# Side-chain swaps in a nanobody designed against a DUF493 protein

The target was a DUF493 domain-containing protein from an unclassified member of the Lentisphaerota, possibly represented here by just one domain.

Target sequence: MDSELMQFPVQWHGRLLMHAEAADVEAAVKRIYIVLGLVDGATITPGRKSSSARYVTWQVSAVVPDLATLRQLFTMLESLPGLKMLI

Starting nanobody: QVQLVESGGGLVQAGGSLRLSCAVSGRTSSVYNVGWFRQAPGKEREFVAGINWRTGKTYVADSAKGRFTISRDNAKNSVYLQMDSLKPEDTALYYCAAAALRYDPETKTISLDEYWGQGTQVTVSS

The two are predicted to dock like this:
């Protein structure tokens, strides 16, 4: 990560590849936002799901005040039950 | 930018093994995750396995658990998918993909950009 060039706060956009049967994804992500103080301007939106899909991509976004918070956000998102990949 | 080149695909009998390789080049310091996806004709592309580039934490799809192992070699900037106990339903075009961090200083936006390889064919005969 080329963090020397970043000027905070930054707008982060990403996607969570989640198991389709993962429960309470939106609530779990919102709890992470609350813990990290990211509630203002943070979002989570479900992606499209085909009838045969085993995985759903959730779109996530937040305004992040510093590098330490950004790293903690990624660590906590990667620990979500049912997460397959942060993309 | 990041470039990905897959290799190691081929024809194998059911019950056999293959090892796929993904060579990652370019701005590899920006790579966050690397994953393997596959697509059979007429089907949607599906996740197979992924690995966090920095920490080495791995994720494997339910259909592949116990049979496929993802790993990386830091010295070679490469990610591997070891596929054992192959079944005809594993037949697909296998893609390597990377999520790489990009910062846009004009908008102060950080995102994960997707990069994809060309794919390597795996065919499992019964």
């Amino acid at each position: 990560m080329d963090s020397e060039l970043m000027q905070f706060p930054v707008q982060w956009h990403g996607r969570l590849l989640m198991h389709a049967e993962a429960a309470d994804v939106e609530a779990a992500v919102k709890r992470i936002y609350i813990v990290l103080g990211l509630v203002d301007g943070a979002t989570i939106t479900p992606g499209r799901k085909s009838s045969s899909a085993r995985y759903v991509t959730w779109q996530v976004s937040a305004v992040v005040p510093d590098l330490a918070t950004l790293r903690q956000l990624f660590t906590m998102l990667e620990s979500l039950p049912g997460l397959k990949m942060l993309i | 930018q990041v470039q990905l080149v897959e290799s190691g695909g081929g024809l194998v009998q059911a019950g056999g093994s293959l090892r796929l390789s993904c060579a990652v080049s370019g701005r590899t310091s920006s790579v966050y995750n690397v994953g393997w996806f596959r697509q059979a004709p007429g089907k949607e592309r599906e996740f197979v396995a992924g690995i966090n580039w920095r920490t080495g934490k791995t994720y494997v799809a339910d259909s592949a658990k116990g049979r496929f192992t993802i790993s990386r070699d830091n010295a070679k900037n490469s990610v591997y998918l070891q596929m054992d106990s192959l079944k005809p339903e594993d037949t697909a075009l296998y893609y390597c993909a990377a999520a790489a961090l990009r910062y846009d200083p004009e908008t102060k936006t950080i995102s994960l950009d997707e990069y994809w390889g060309q794919g390597t064919q795996v065919t499992v005969s019964s």

The site spanned the target's N-terminal loop, strands including Val10 to Arg15 and Lys84 to Ile87, and a helix bearing Phe74 and Glu78. Residues are numbered sequentially along each chain, without an antibody numbering scheme. All structures and effects on binding came from prediction, and none was measured.

Each variant was built on, and compared with, the best design so far, called the baseline. Swapped residues always belong to the binder.

## Tyr59Phe + Ala99Val

Tyr59 in CDR2 hydrogen-bonded to the backbone of target Glu78 and lay against Leu83 and Lys84, while Ala99 in CDR3 met target Ile87. In this variant, the binder's predicted hold was essentially unchanged, and the baseline stood. Phe59 kept the packing without the hydrogen bond, and Val99 still met Ile87, suggesting that the hydroxyl was dispensable.

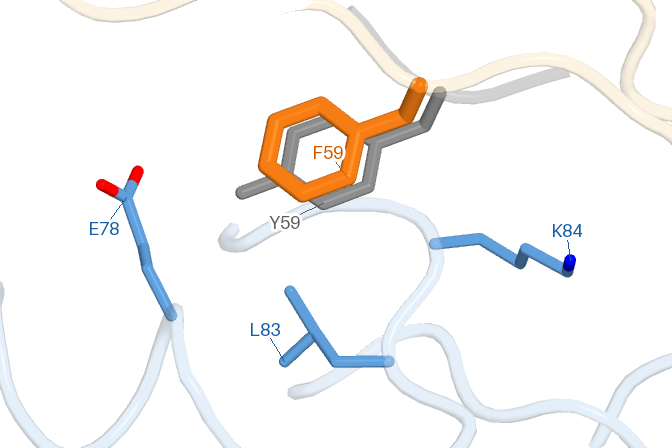
Tyr59Phe beside target Glu78, Leu83 and Lys84, with the old side chain gray, the new one orange and target residues blue. Dashes in these pictures mark polar contacts in a single prediction; only those that persist from model to model count as bonds in the text.

## Tyr32Leu + Tyr59Gln + Leu112Lys

Tyr32 in CDR1 rested on target Phe74, Glu78 and Leu86 and hydrogen-bonded to Glu78. Tyr59 also bonded to Glu78, and Leu112 in CDR3 covered target Leu86 and Ile87. Introducing these swaps sharply decreased predicted affinity. The complex could not be modelled reliably, so no contacts could be read, although a charged lysine would plausibly suit that hydrophobic patch poorly.

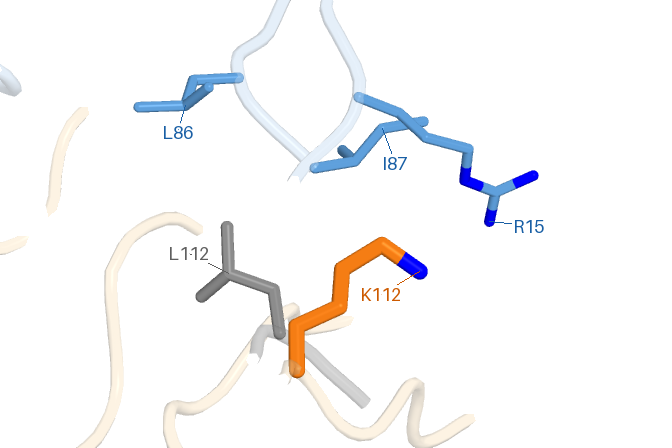
Leu112Lys with target Arg15, Leu86 and Ile87.

## Tyr32Asn + Asn52His + Glu114Trp

Tyr32 and CDR2's Asn52 both hydrogen-bonded to target Glu78, and CDR3's Glu114 formed a salt bridge with target Arg15. Much weaker binding was computed for this variant. Both bonds to Glu78 survived, but Asn32 lacked the ring's packing, Trp114 lay against target Met85 and Ile87, and several framework contacts disappeared. Hydrogen bonding alone apparently could not replace Tyr32, though the other swaps may have contributed.

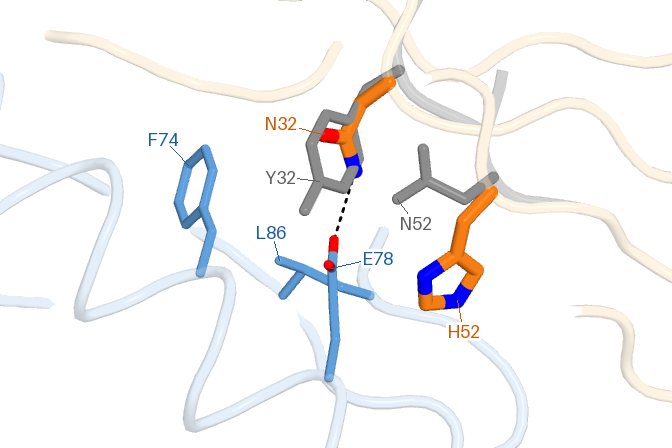
Tyr32Asn and Asn52His with target Phe74, Glu78 and Leu86.

## Tyr59Trp + Leu112Ile

Tyr59 lay over target Leu83 and Lys84, and Leu112 over target Leu86 and Ile87. The predicted outcome was a wash, leaving the baseline in place. Trp59 traded the hydrogen bond to target Glu78 for packing against it, and Ile112 exchanged Leu86 for Gly14, so gains and losses may have balanced.

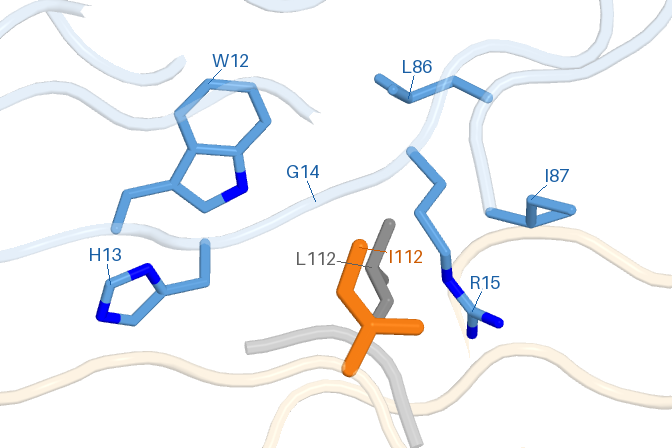
Leu112Ile with target Trp12 to Arg15, Leu86 and Ile87.

## Leu101Ile + Glu114Arg

Leu101 in CDR3 contacted target Met1 and Phe74, and Glu114 paired with target Arg15. The variant showed better predicted binding and became the baseline. Ile101 retained only Met1, and Arg114 placed a positive charge near Arg15. These contacts do not explain the gain, but they suggest that the salt bridge was not essential.

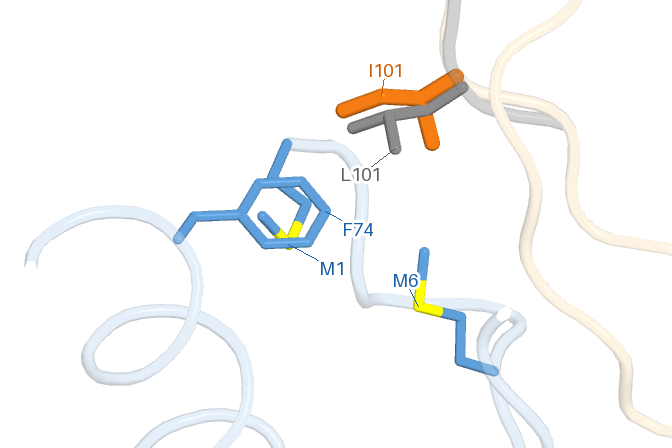
Leu101Ile with target Met1, Met6 and Phe74.

## Arg54Asn + Leu112Phe

Arg54 in CDR2 only grazed target Met1, while Leu112 sat on target Leu86 and Ile87. Modelled binding was enhanced in this mutant, and both swaps were carried forward. Asn54 remained peripheral, whereas Phe112 kept both partners and added target Trp12, Gly14 and Phe74. The larger ring probably filled this hydrophobic hollow more completely, although it was not tested alone.

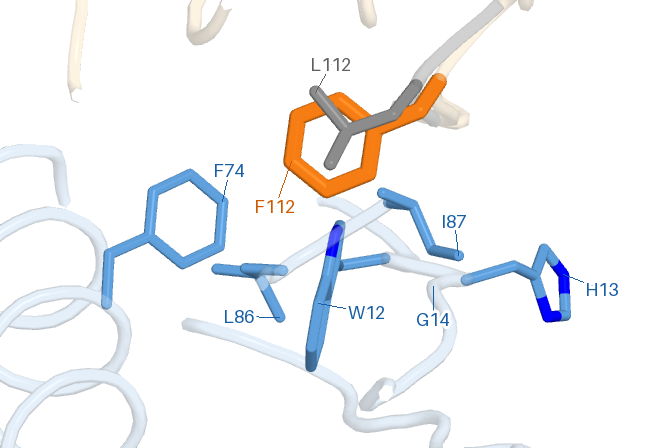
Leu112Phe with target Trp12, Gly14, Phe74, Leu86 and Ile87.

## Val34Met + Ala99Val + Ile110Val

Val34 in CDR1 scarcely reached target Met85, and Ala99 now only brushed target Leu86 and Ile87. Ile110 in CDR3 nestled against target Met6, Val10 and Trp12 and paired its backbone with Gln11 and His13. With these swaps, the predicted hold was stronger, and all three entered the baseline. Met34 stayed marginal, Val110 kept its predecessor's contacts, and Val99 restored packing on Ile87. That packing may have helped, but Ala99Val had brought no evident gain earlier, when alanine already reached Ile87.

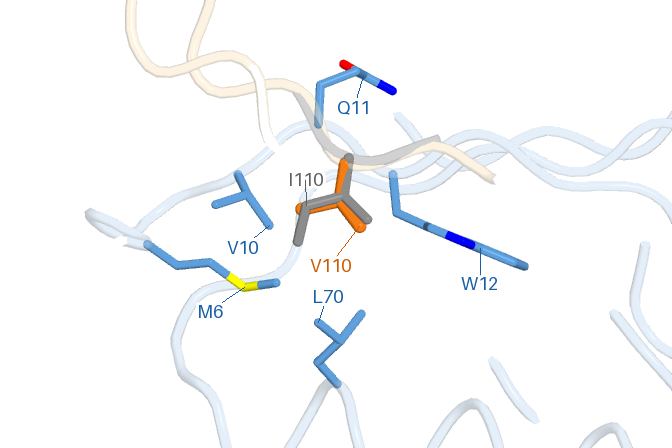
Ile110Val with target Met6, Val10, Gln11, Trp12 and Leu70.

## Asn33Asp + Gly35Ser

In CDR1, Asn33 lay against target Met85 and hydrogen-bonded to the backbone of Leu86, while Gly35 hardly touched Met85. Introducing this pair greatly decreased expected affinity. Asp33 lost the bond and brought a negative charge near target Glu78, both plausible penalties. Ser35 packed against Met85, which lost its contact with binder Phe37.

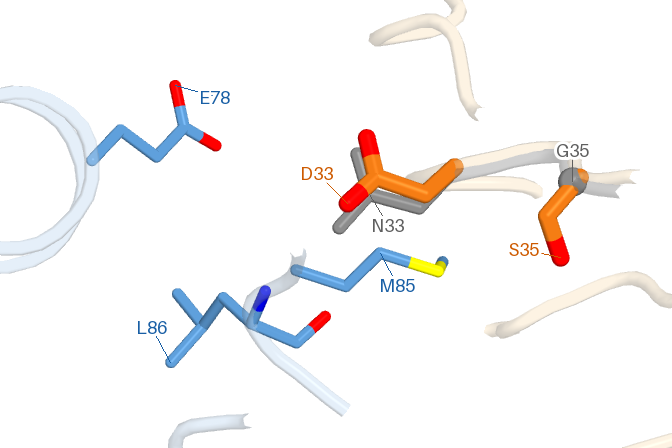
Asn33Asp and Gly35Ser with target Glu78, Met85 and Leu86.

## Tyr59Ala + Ile101Thr

Tyr59 engaged target Glu78, Leu83 and Lys84, and Ile101 met target Met1. Computed binding was about the same, and neither swap was kept. Ala59 reached only Lys84, Thr101 still met Met1, and binder Ser29 gained hydrogen bonds to target Asp2. Even the ring at position 59 seemed expendable, though the new bonds may have compensated.

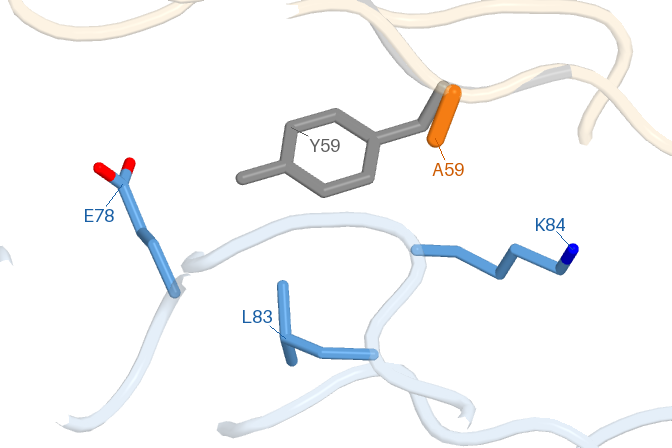
Tyr59Ala with target Glu78, Leu83 and Lys84.

## Asn33Asp + Met34Val

Asn33 bonded to the backbone of target Leu86, and Met34 lay at the fringe of target Met85. The predicted outcome against the baseline was a large loss. Asp33 again gave up that bond and approached target Glu78. Since Val34 merely restored a peripheral starting residue, aspartate was the likelier cause: it cannot donate a hydrogen bond as asparagine's amide does.

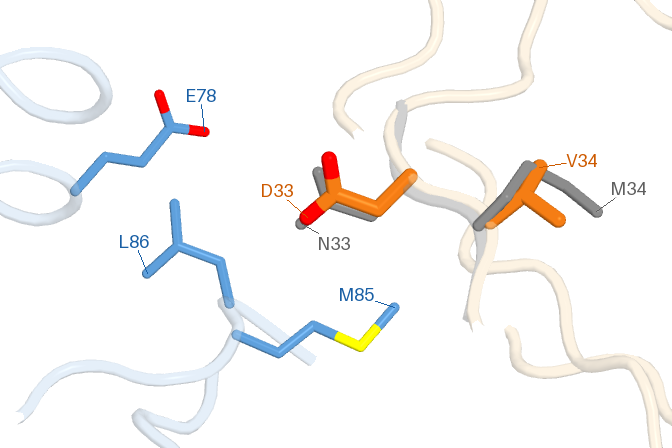
Asn33Asp and Met34Val with target Glu78, Met85 and Leu86.

## Asn33Val + Gly35Ala + Phe112Tyr

Asn33 bonded to target Leu86, Gly35 skirted target Met85, and Phe112 lay among target Trp12, Phe74, Leu86 and Ile87. The variant showed far poorer predicted binding. Val33 and Ala35 both touched Met85, but the bond to Leu86 was gone. Tyr112 hydrogen-bonded to Trp12 and left Phe74 and Leu86. Either the missing amide or the displaced ring could have been costly.

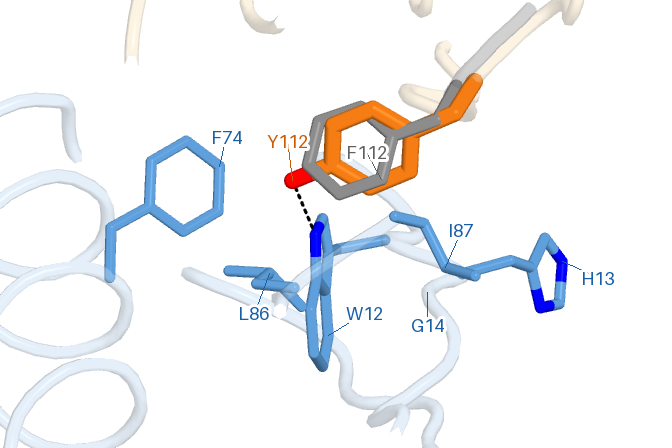
Phe112Tyr with target Trp12, His13, Gly14, Phe74, Leu86 and Ile87.

## Tyr103Met + Phe112Ile

Tyr103 in CDR3 covered target Leu5 and Met6 and hydrogen-bonded to the backbone of Gln7, while Phe112 occupied the hollow beside target Trp12. Modelled binding was greatly diminished in this mutant. Met103 lay against target Met1, Ser3 and Met6 without that bond, and Ile112 kept only Ile87. Isoleucine had been tolerated in place of leucine, but apparently lacked phenylalanine's reach, and losing Tyr103 may also have mattered.

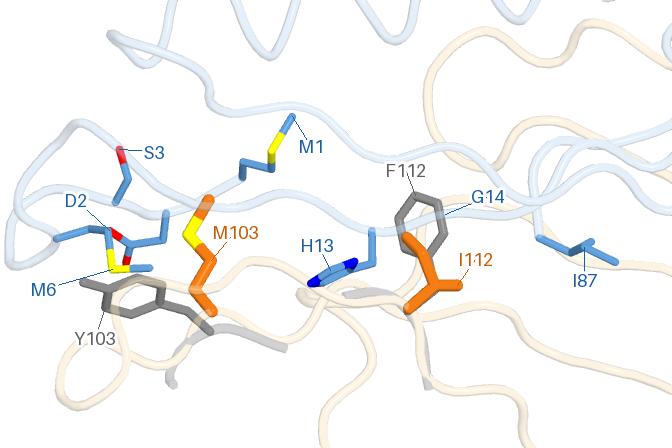
Phe112Ile and Tyr103Met with target Met1, Ser3, Met6, Gly14 and Ile87.

## Gly35Val + Thr109Ser + Ser111Lys

All three original residues made only glancing contacts: Gly35 with target Met85 and, in CDR3, Thr109 with target Gln11 and His13 and Ser111 with His13. The variant's predicted hold was weaker. Ser109 stayed marginal, and Lys111 leaned on His13. Val35 met Met85 while binder Phe37 lost it, as had happened with Ser35, hinting at crowding.

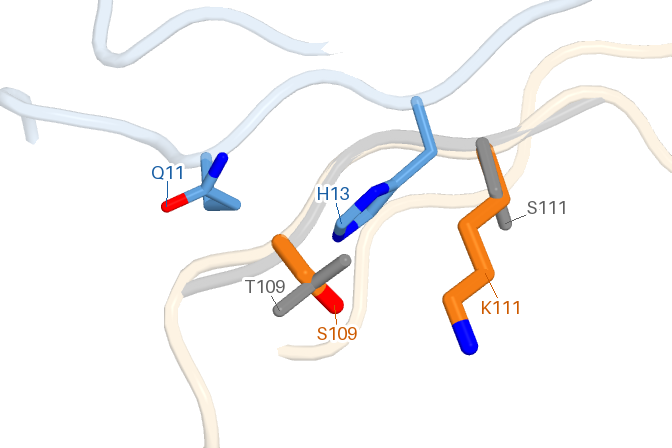
Thr109Ser and Ser111Lys with target Gln11 and His13.

## Tyr32His + Tyr59Arg

Tyr32 packed on target Phe74, Glu78 and Leu86, and both tyrosines hydrogen-bonded to Glu78. Introducing these swaps left predicted affinity roughly unchanged, and the baseline remained. His32 kept the Phe74 contact and the Glu78 bond, while Arg59 bonded to the backbones of target Glu78 and Leu83. A smaller polar ring could apparently do most of Tyr32's work.

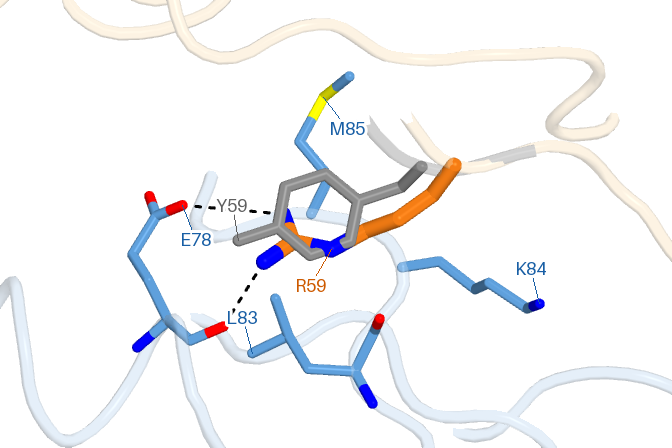
Tyr59Arg with target Glu78, Leu83, Lys84 and Met85.

## Tyr32Ile + Val99Leu

Tyr32 bridged target Phe74, Glu78 and Leu86, and Val99 rested on target Ile87. Far weaker binding was computed for this pair. Ile32 only grazed Leu86, and Leu99 spread over Leu86 and Ile87 while binder Phe112 lost Ile87. Removing the ring was a likely cause, perhaps compounded by crowding from leucine.

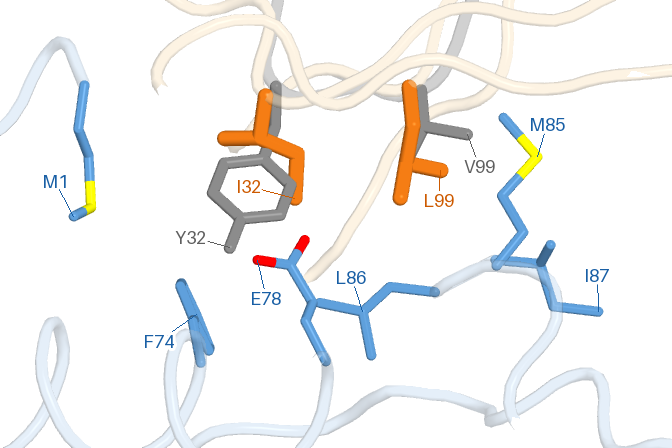
Tyr32Ile and Val99Leu with target Phe74, Glu78, Leu86 and Ile87.

## Tyr32Arg + Tyr59Phe + Lys108His

Tyr32 and Tyr59 both bonded to target Glu78, and CDR3's Lys108 paired its backbone with target Gln11. The predicted outcome was a loss. His108 preserved that pairing and Phe59 packed as it had when tolerated earlier, but Arg32 left the helix and barely reached target Met1. Position 32 was therefore the likeliest source.

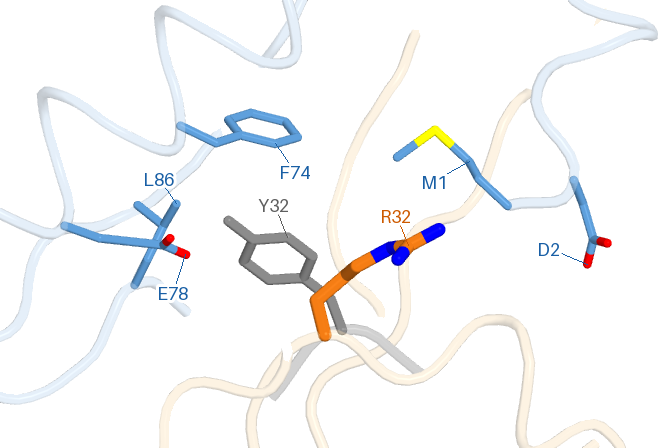
Tyr32Arg with target Met1, Asp2, Phe74, Glu78 and Leu86.

## The resulting design and what the target favored

The best design carried Val34Met + Arg54Asn + Ala99Val + Leu101Ile + Ile110Val + Leu112Phe + Glu114Arg. It was predicted to bind far better than the starting nanobody, with a confidently modelled interface.

Final sequence: QVQLVESGGGLVQAGGSLRLSCAVSGRTSSVYNMGWFRQAPGKEREFVAGINWNTGKTYVADSAKGRFTISRDNAKNSVYLQMDSLKPEDTALYYCAAVAIRYDPETKTVSFDRYWGQGTQVTVSS

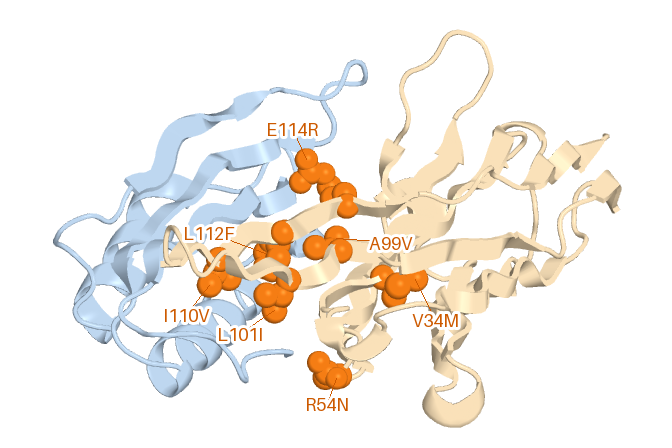
The whole final complex, with the target pale blue, the binder pale orange and side chains that differ from the start as orange spheres.

Because swaps always came in groups, individual preferences remain inferences. The predictions favored three binder anchors: a hydrogen-bonding aromatic ring at 32, tyrosine or histidine, reaching target Phe74 and Glu78; asparagine at 33, bonded to the backbone of target Leu86; and phenylalanine at 112, in the hollow formed by target Trp12, Phe74, Leu86 and Ile87.

Around these, the favored design kept valines at 99 and 110, Tyr103 on the target's N-terminal loop, and backbone pairing from 108 and 110 to target Gln11 and His13. Framework Phe37 and Phe47, never varied, covered target Leu17. Position 59 accepted diverse side chains, and the salt bridge at 114 appeared unnecessary. The predictions argued against non-aromatic residues at 32, aspartate or valine at 33, smaller or more polar replacements for Phe112 and, more tentatively, added bulk at Gly35 or Val99.